# Recognizing a mixed surface on an Ekhidna receiver domain

A surface that mixes exposed hydrophobic side chains with charged groups poses a double problem: a binder must cover the former without stranding the latter away from water or a partner. The target here, a response regulator receiver domain-containing protein from Ekhidna, presented such a surface.

Target sequence: MSESKPSLIYLDDEEINLILFREMFKNDFDIFTTTSPHDAIDYVKSNNLDFILTDQLMPIMTGVEFLKELRDGEVAPDSMKVIISGFTQEGEVDSALETKLIDSFVSKPWSYQNLKELLLSRV

Starting minibinder, 88 residues: GAEERRIYELFEEFFILLHKAVQAYQVYQDSGEELYNELYKSFSHQAYDLHKEASEKYPAFEDVVQAEFKKNKGYKRFFEMVLEVVAQ

Here is the predicted structure of the unmutated complex.
Amino acid sequence: MSESKPSLIYLDDEEINLILFREMFKNDFDIFTTTSPHDAIDYVKSNNLDFILTDQLMPIMTGVEFLKELRDGEVAPDSMKVIISGFTQEGEVDSALETKLIDSFVSKPWSYQNLKELLLSRV
Amino acid sequence: GAEERRIYELFEEFFILLHKAVQAYQVYQDSGEELYNELYKSFSHQAYDLHKEASEKYPAFEDVVQAEFKKNKGYKRFFEMVLEVVAQ
Repeated sequence: MSESKPSLIYLDDEEINLILFREMFKNDFDIFTTTSPHDAIDYVKSNNLDFILTDQLMPIMTGVEFLKELRDGEVAPDSMKVIISGFTQEGEVDSALETKLIDSFVSKPWSYQNLKELLLSRV
Repeated sequence: GAEERRIYELFEEFFILLHKAVQAYQVYQDSGEELYNELYKSFSHQAYDLHKEASEKYPAFEDVVQAEFKKNKGYKRFFEMVLEVVAQ
């Protein structure tokens, strides 16, 4: 088993979500966090990542829109793409699953153990 | 309808705040850093205020919350801790 931690980016417009996520998962993943979709795109272009996580509801660009930008640019085709969303199963997220824009979605509230198991089961 | 949709939006928001409080509490227990205790208290107050306001406006909101607490007794116990924080 590899000794290096899997790499992950988490995009969420609320800084506190990023801080708490990083502290909870710092021993499991090599984590980059950002509130900016543009910074996220730049980071993904410059780094090979195992996982791309994004919140769905963000003020300027939704998680689906962010991932479409990556797909249209042929960026990170091999990274696992996960949307974190509220309880609703909106058509936009359902469509993203059907078209394989995302590999999975995670509803809030999520548990540390279940999210960790979802991501690490990929490997 | 519109009222039912609003109740479930508030329910989602309530449990997101409760979840953030749990995360902050856990990070505080692991790190000992006072910042995370302050975040725990802040999220606890926010969860309490939302629950109170939603329950006052929509009597059915409490029924939805209690149904979820039956499914997840961990969150019920944690909300009891939130009530203790607010009482201080």

All structures and binding changes came from computational modelling, and none was measured.

The binder's first helix ran from target F87, past the target's K108–W110 loop, to a target helix bearing I16, L20, E23 and M24. The binder's second helix also met that helix. Each mutant was made from the best design so far, called the working design, and ranked against it. Mutations always refer to the binder.

## Along the first helix

For the binder carrying E12T, predicted association was on par with the starting design. The glutamate had rested against target G86 and F87 and hydrogen-bonded to the F87 backbone, whereas threonine only grazed target T88. Binder F15 and H19 also lost contacts with the target loop, so the contacts did not explain the tie. The mutation was not kept.

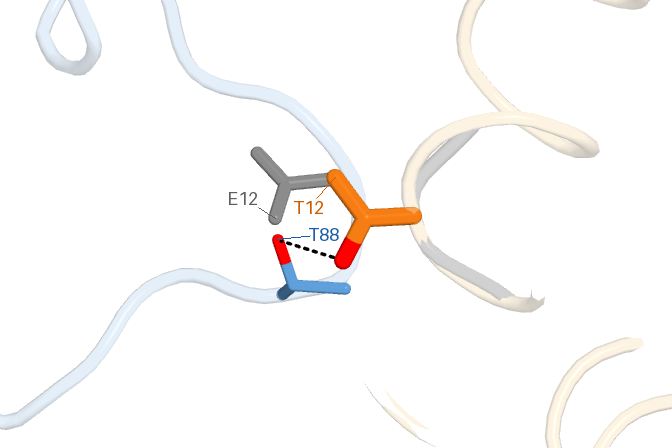
E12T near target T88, with the old binder laid onto the new pose, the old side chain gray, the new one orange and the target blue. Each close-up shows one of several predicted models, with close polar atoms joined by dashes; only those that persist from model to model count as bonds in the text.

Per the model, binding after Q23R moved downward. The glutamine, on the first helix, had lain against target L20 and M24. The mutant could not be placed reliably, but a long, charged side chain plausibly suited these nonpolar neighbors poorly.

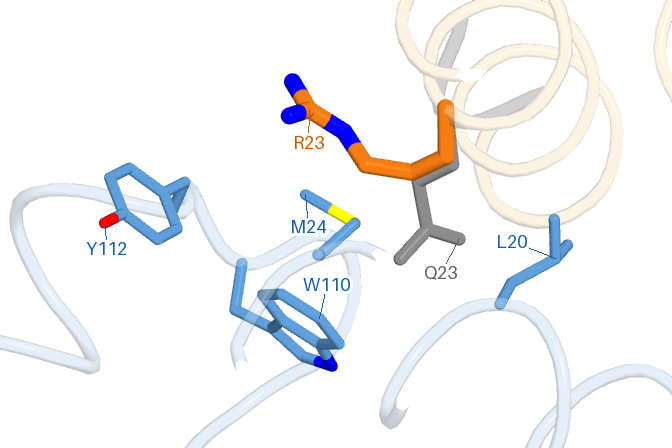
Q23R laid onto the earlier pose, with target L20, M24, W110 and Y112.

Where H19E+K20Y was made, predicted affinity slipped. Binder H19 had touched target P109 and W110 and hydrogen-bonded to the W110 backbone, while binder K20 had formed a salt bridge with target E14. No dependable pose emerged, and disturbing either attachment could have caused the decline.

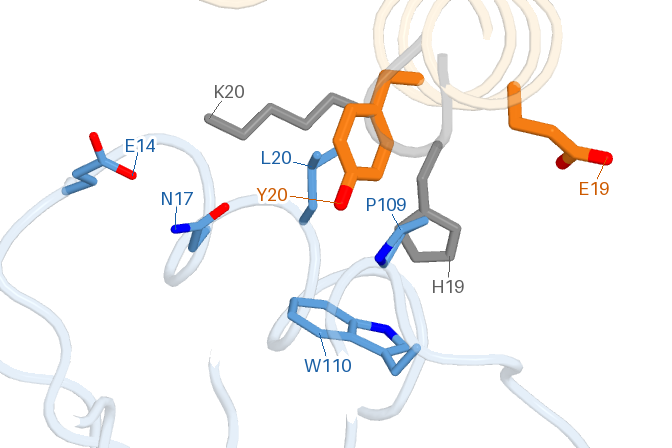
H19E+K20Y with target E14, N17, L20, P109 and W110.

With Q23F, modelled association was disfavored relative to the working design. Phenylalanine offered a nonpolar partner for the glutamine's neighbors, target L20 and M24, yet the complex had no settled geometry. A rigid ring may have been too bulky there.

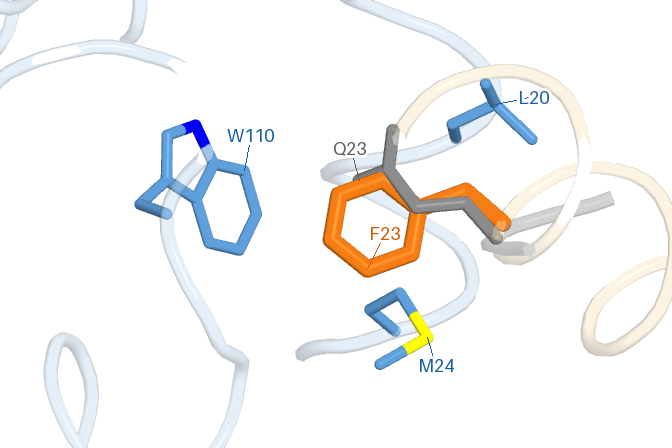
Q23F with target L20, M24 and W110.

Computed binding moved upward after F11A+V22F, and this mutant became the working design. Alanine still touched target F87, as the larger ring had, and neither residue at binder position 22 held a steady target contact. Binder H19 gained a hydrogen bond to target W110, while binder E12 and F15 gave up contacts. These shifts did not clearly explain the gain, and neither mutation could be credited alone.

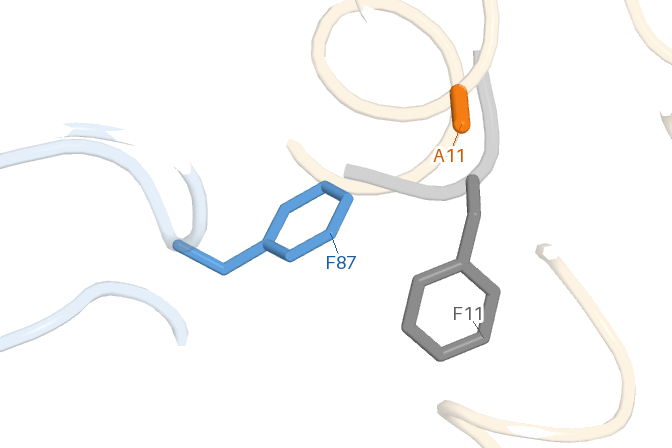
F11A beside target F87.

Where E12L+K20Y was introduced, expected affinity fell steeply. In the working design, binder E12 hydrogen-bonded to target T88 and binder K20 paired with target E14. Leucine could not supply that hydrogen bond, nor tyrosine the positive charge, although the mutant's uncertain pose left this an inference.

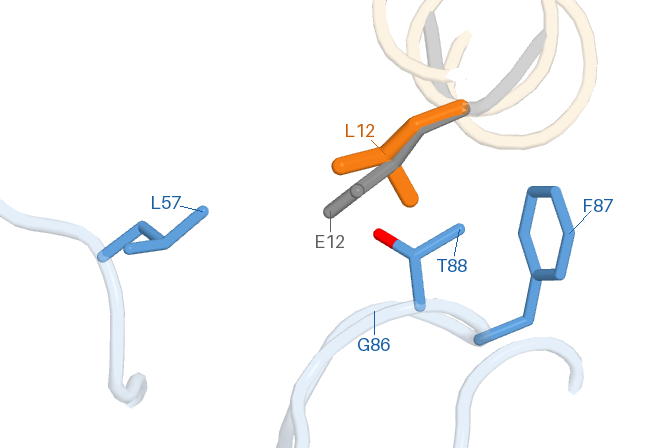
E12L laid onto the earlier pose, with target L57, G86, F87 and T88.

## The target helix and the neighboring tryptophan loop

For the Y36S mutant, predicted association was strongly disfavored. The tyrosine had reached from the binder's second helix to target L20 and E23. No reliable arrangement was found with serine, which retained a hydroxyl but probably lacked the reach and surface of the ring.

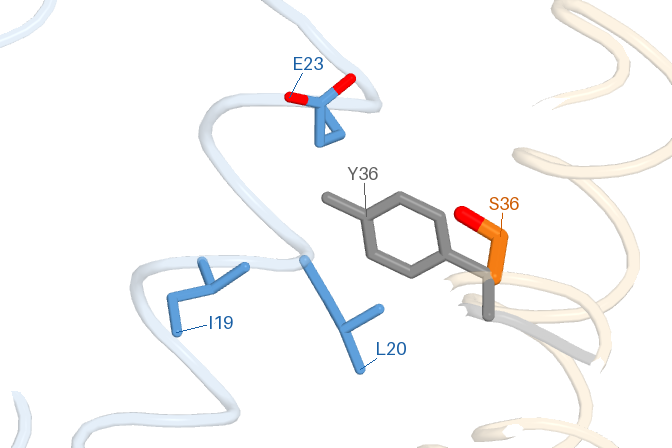
Y36S with target I19, L20 and E23.

Per the model, K20Y+V27A sent binding sharply downward. The pair removed the lysine that bridged to target E14 and shortened the valine that leaned on target E23. The new contacts could not be established, and the cost could not be divided between the mutations.

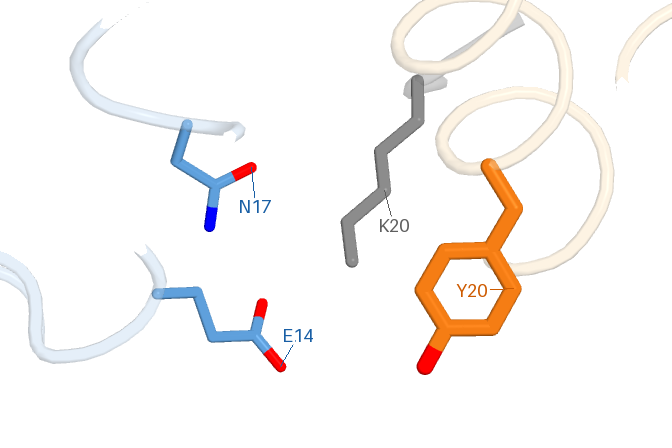
K20Y with target E14 and N17.

Where Q23L+N72V was made, computed affinity was preserved. Leucine kept the glutamine's contacts with target L20, M24 and W110, suggesting that size mattered more than the amide there. In a binder loop, valine settled against target P109, which asparagine had only brushed. Neither mutation was carried forward.

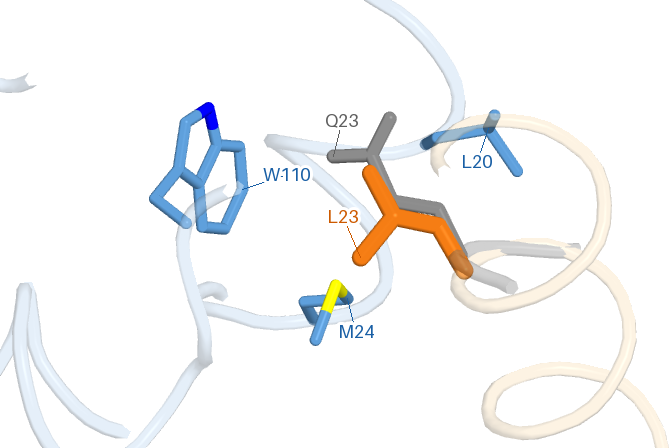
Q23L with target L20, M24 and W110.

For the binder carrying H19L, modelled association was heavily disfavored. Histidine had fitted against target P109 and W110 and hydrogen-bonded to the latter. The leucine mutant had no trustworthy pose, and the result suggested that this loop preferred a flat, polar ring to a branched hydrocarbon.

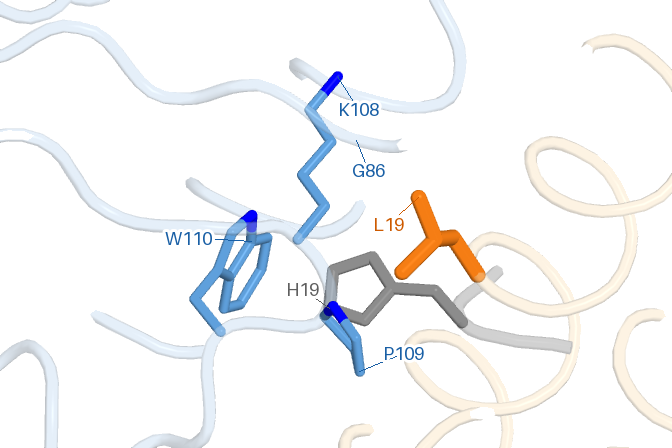
H19L with target G86, K108, P109 and W110.

Predicted binding moved far downward after K20Y+Y36K. The mutations removed both the charge that paired with target E14 and the ring that covered target L20 and E23, and the complex could not be modelled with confidence. Every mutant containing K20Y fared poorly, but that mutation was never tested alone.

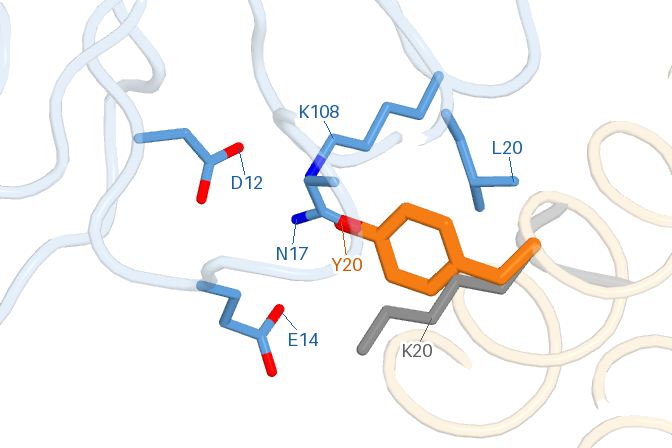
K20Y laid onto the earlier pose, with target D12, E14, N17, L20 and K108.

With V27H, expected affinity dropped sharply. The compact valine on the first helix had sat against target E23. A larger, polar ring may have crowded the target helix, though its placement remained uncertain.

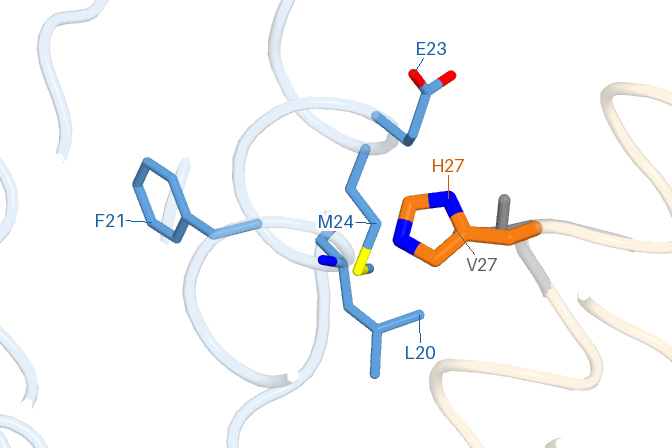
V27H laid onto the earlier pose, with target L20, F21, E23 and M24.

For A24E+F43R, computed association was strongly disfavored. Binder A24 had lightly touched target L20, and binder F43, on the second helix, had covered target I16. No firm pose resulted, but both mutations put charge where the partner was a hydrocarbon, a likely penalty at either site.

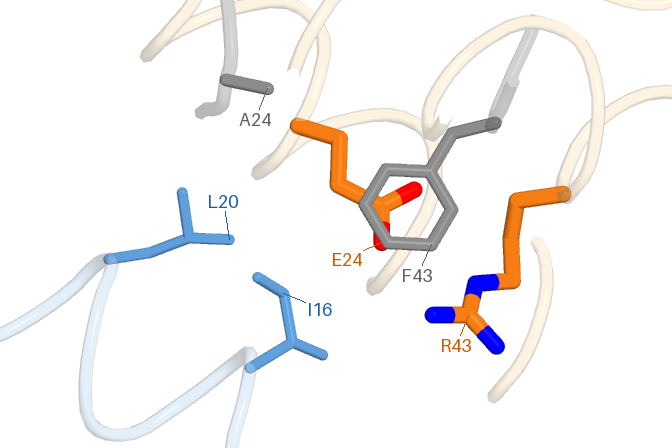
A24E+F43R with target I16 and L20.

Per the model, binding after D30L moved far upward, and the mutation joined the working design. The aspartate, late in the first helix, had made no lasting target contact. Leucine lay against target M24 and Y112, probably extending the buried hydrophobic surface. Elsewhere, binder Q23 gained a hydrogen bond to the target W110 backbone, while binder E12 lost its bond to target T88. Binder H19 lost its bond to target W110 and its contact with target P109.

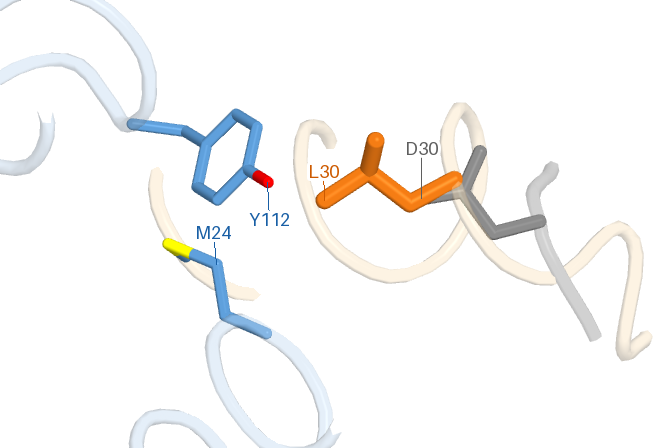
D30L with target M24 and Y112.

Where Q23Y+Q26H was made, predicted affinity fell a long way. Both glutamines had touched target M24 and hydrogen-bonded to the target backbone, binder Q23 at W110 and binder Q26 at W110 and Y112. The mutant's geometry was unresolved. Rings may have fitted this space poorly, consistent with Q23F, but either mutation could have contributed.

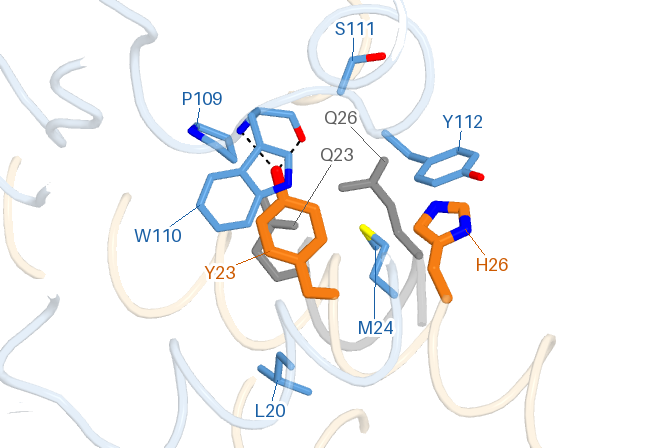
Q23Y+Q26H with target L20, M24, P109, W110, S111 and Y112.

## Around target E14 and K108

For the binder carrying I16V, modelled association was level with the working design, which stayed unchanged. This first-helix isoleucine had only skimmed target E14, and valine made no steady contact. There was apparently little packing to lose.

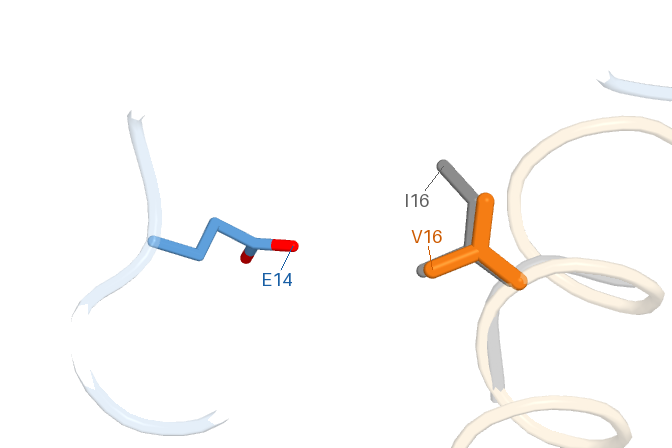
I16V near target E14.

Computed binding moved upward after E12T+I16E, and both mutations were kept. Binder E16 formed a salt bridge with target K108, despite lying near the like charge of target E14. Threonine grazed target L57 and F87, replacing the glutamate's firmer contact with L57. Binder Y8 also gained contact with target T88, while binder Q23 lost its hydrogen bond to the target backbone. The salt bridge seemed the likeliest cause, although E12T had been tested alone only in the starting design.

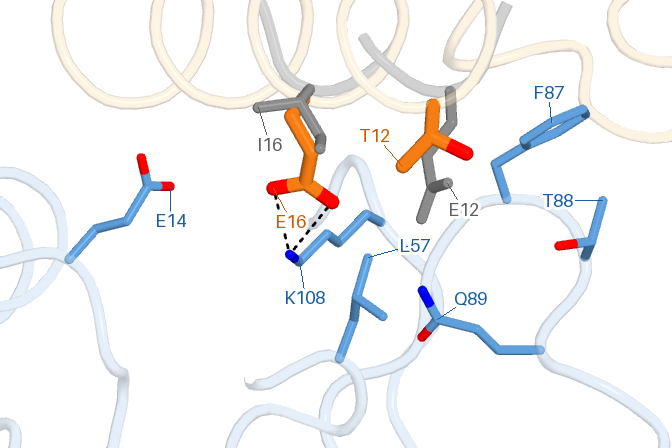
E12T+I16E with target E14, L57, F87, T88, Q89 and K108.

Where E16H+L30V was made, expected affinity declined steeply. Histidine merely brushed target L57 and K108, without the salt bridge, and the shorter valine no longer reached target M24 and Y112. Binder F22 also lost contact with target W110. New contacts from binder Q23 and F78 to the target loop apparently did not compensate, and the share of each mutation remained unknown.

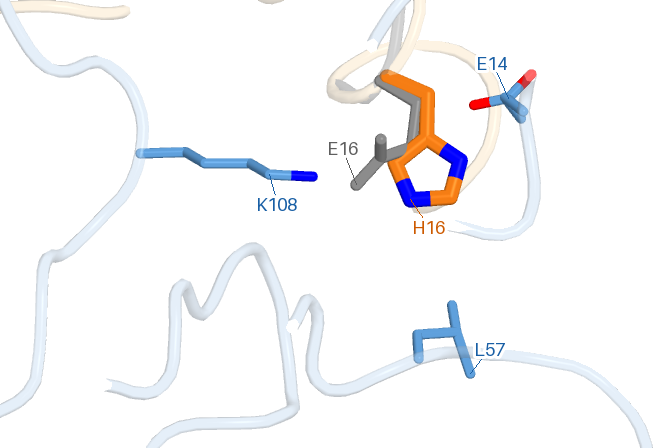
E16H with target E14, L57 and K108.

## The interface as a whole

The best design of the series carried F11A+E12T+I16E+V22F+D30L. It was predicted to bind far better than the start, and its interface was modelled with confidence.

Final sequence: GAEERRIYELATEFFELLHKAFQAYQVYQLSGEELYNELYKSFSHQAYDLHKEASEKYPAFEDVVQAEFKKNKGYKRFFEMVLEVVAQ

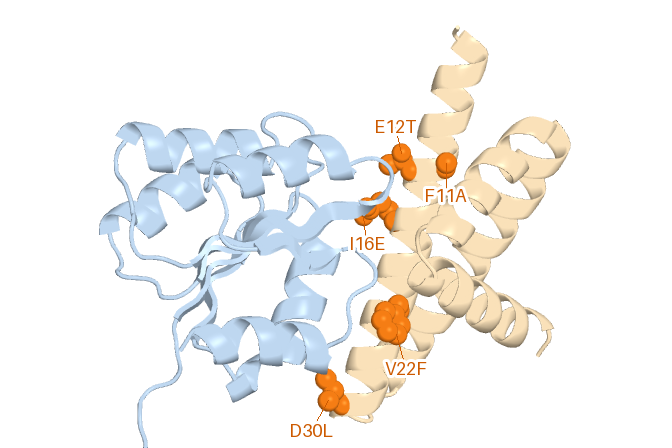
The final complex, with the target pale blue, the binder pale orange and side chains that differ from the start as orange spheres.

The predictions favored close nonpolar coverage of the target helix and its surroundings. Single mutations gave the clearest evidence, supporting binder L30 against target M24 and Y112, a compact valine at binder position 27, and the ring of binder Y36 over target L20 and E23. Binder position 23 suited a medium-sized, uncharged residue, either glutamine or, in a double mutant, leucine. Beside target W110, binder position 19 strongly preferred histidine to leucine.

Paired mutations gave more tentative support to complementary charges, binder K20 for target E14 and binder E16 for target K108. They also supported binder Q26 as a hydrogen-bond partner for the target backbone, and nonpolar binder A24 and F43 against the target helix. Binder A11 and F22 were favored together, and in the final model they met target F87 and the target P109–S111 stretch, respectively.

The predictions argued against placing charge on the target's hydrophobic patch, putting rings at binder positions 23 or 27, shortening the side chains at binder positions 30 or 36, and giving up the salt bridges.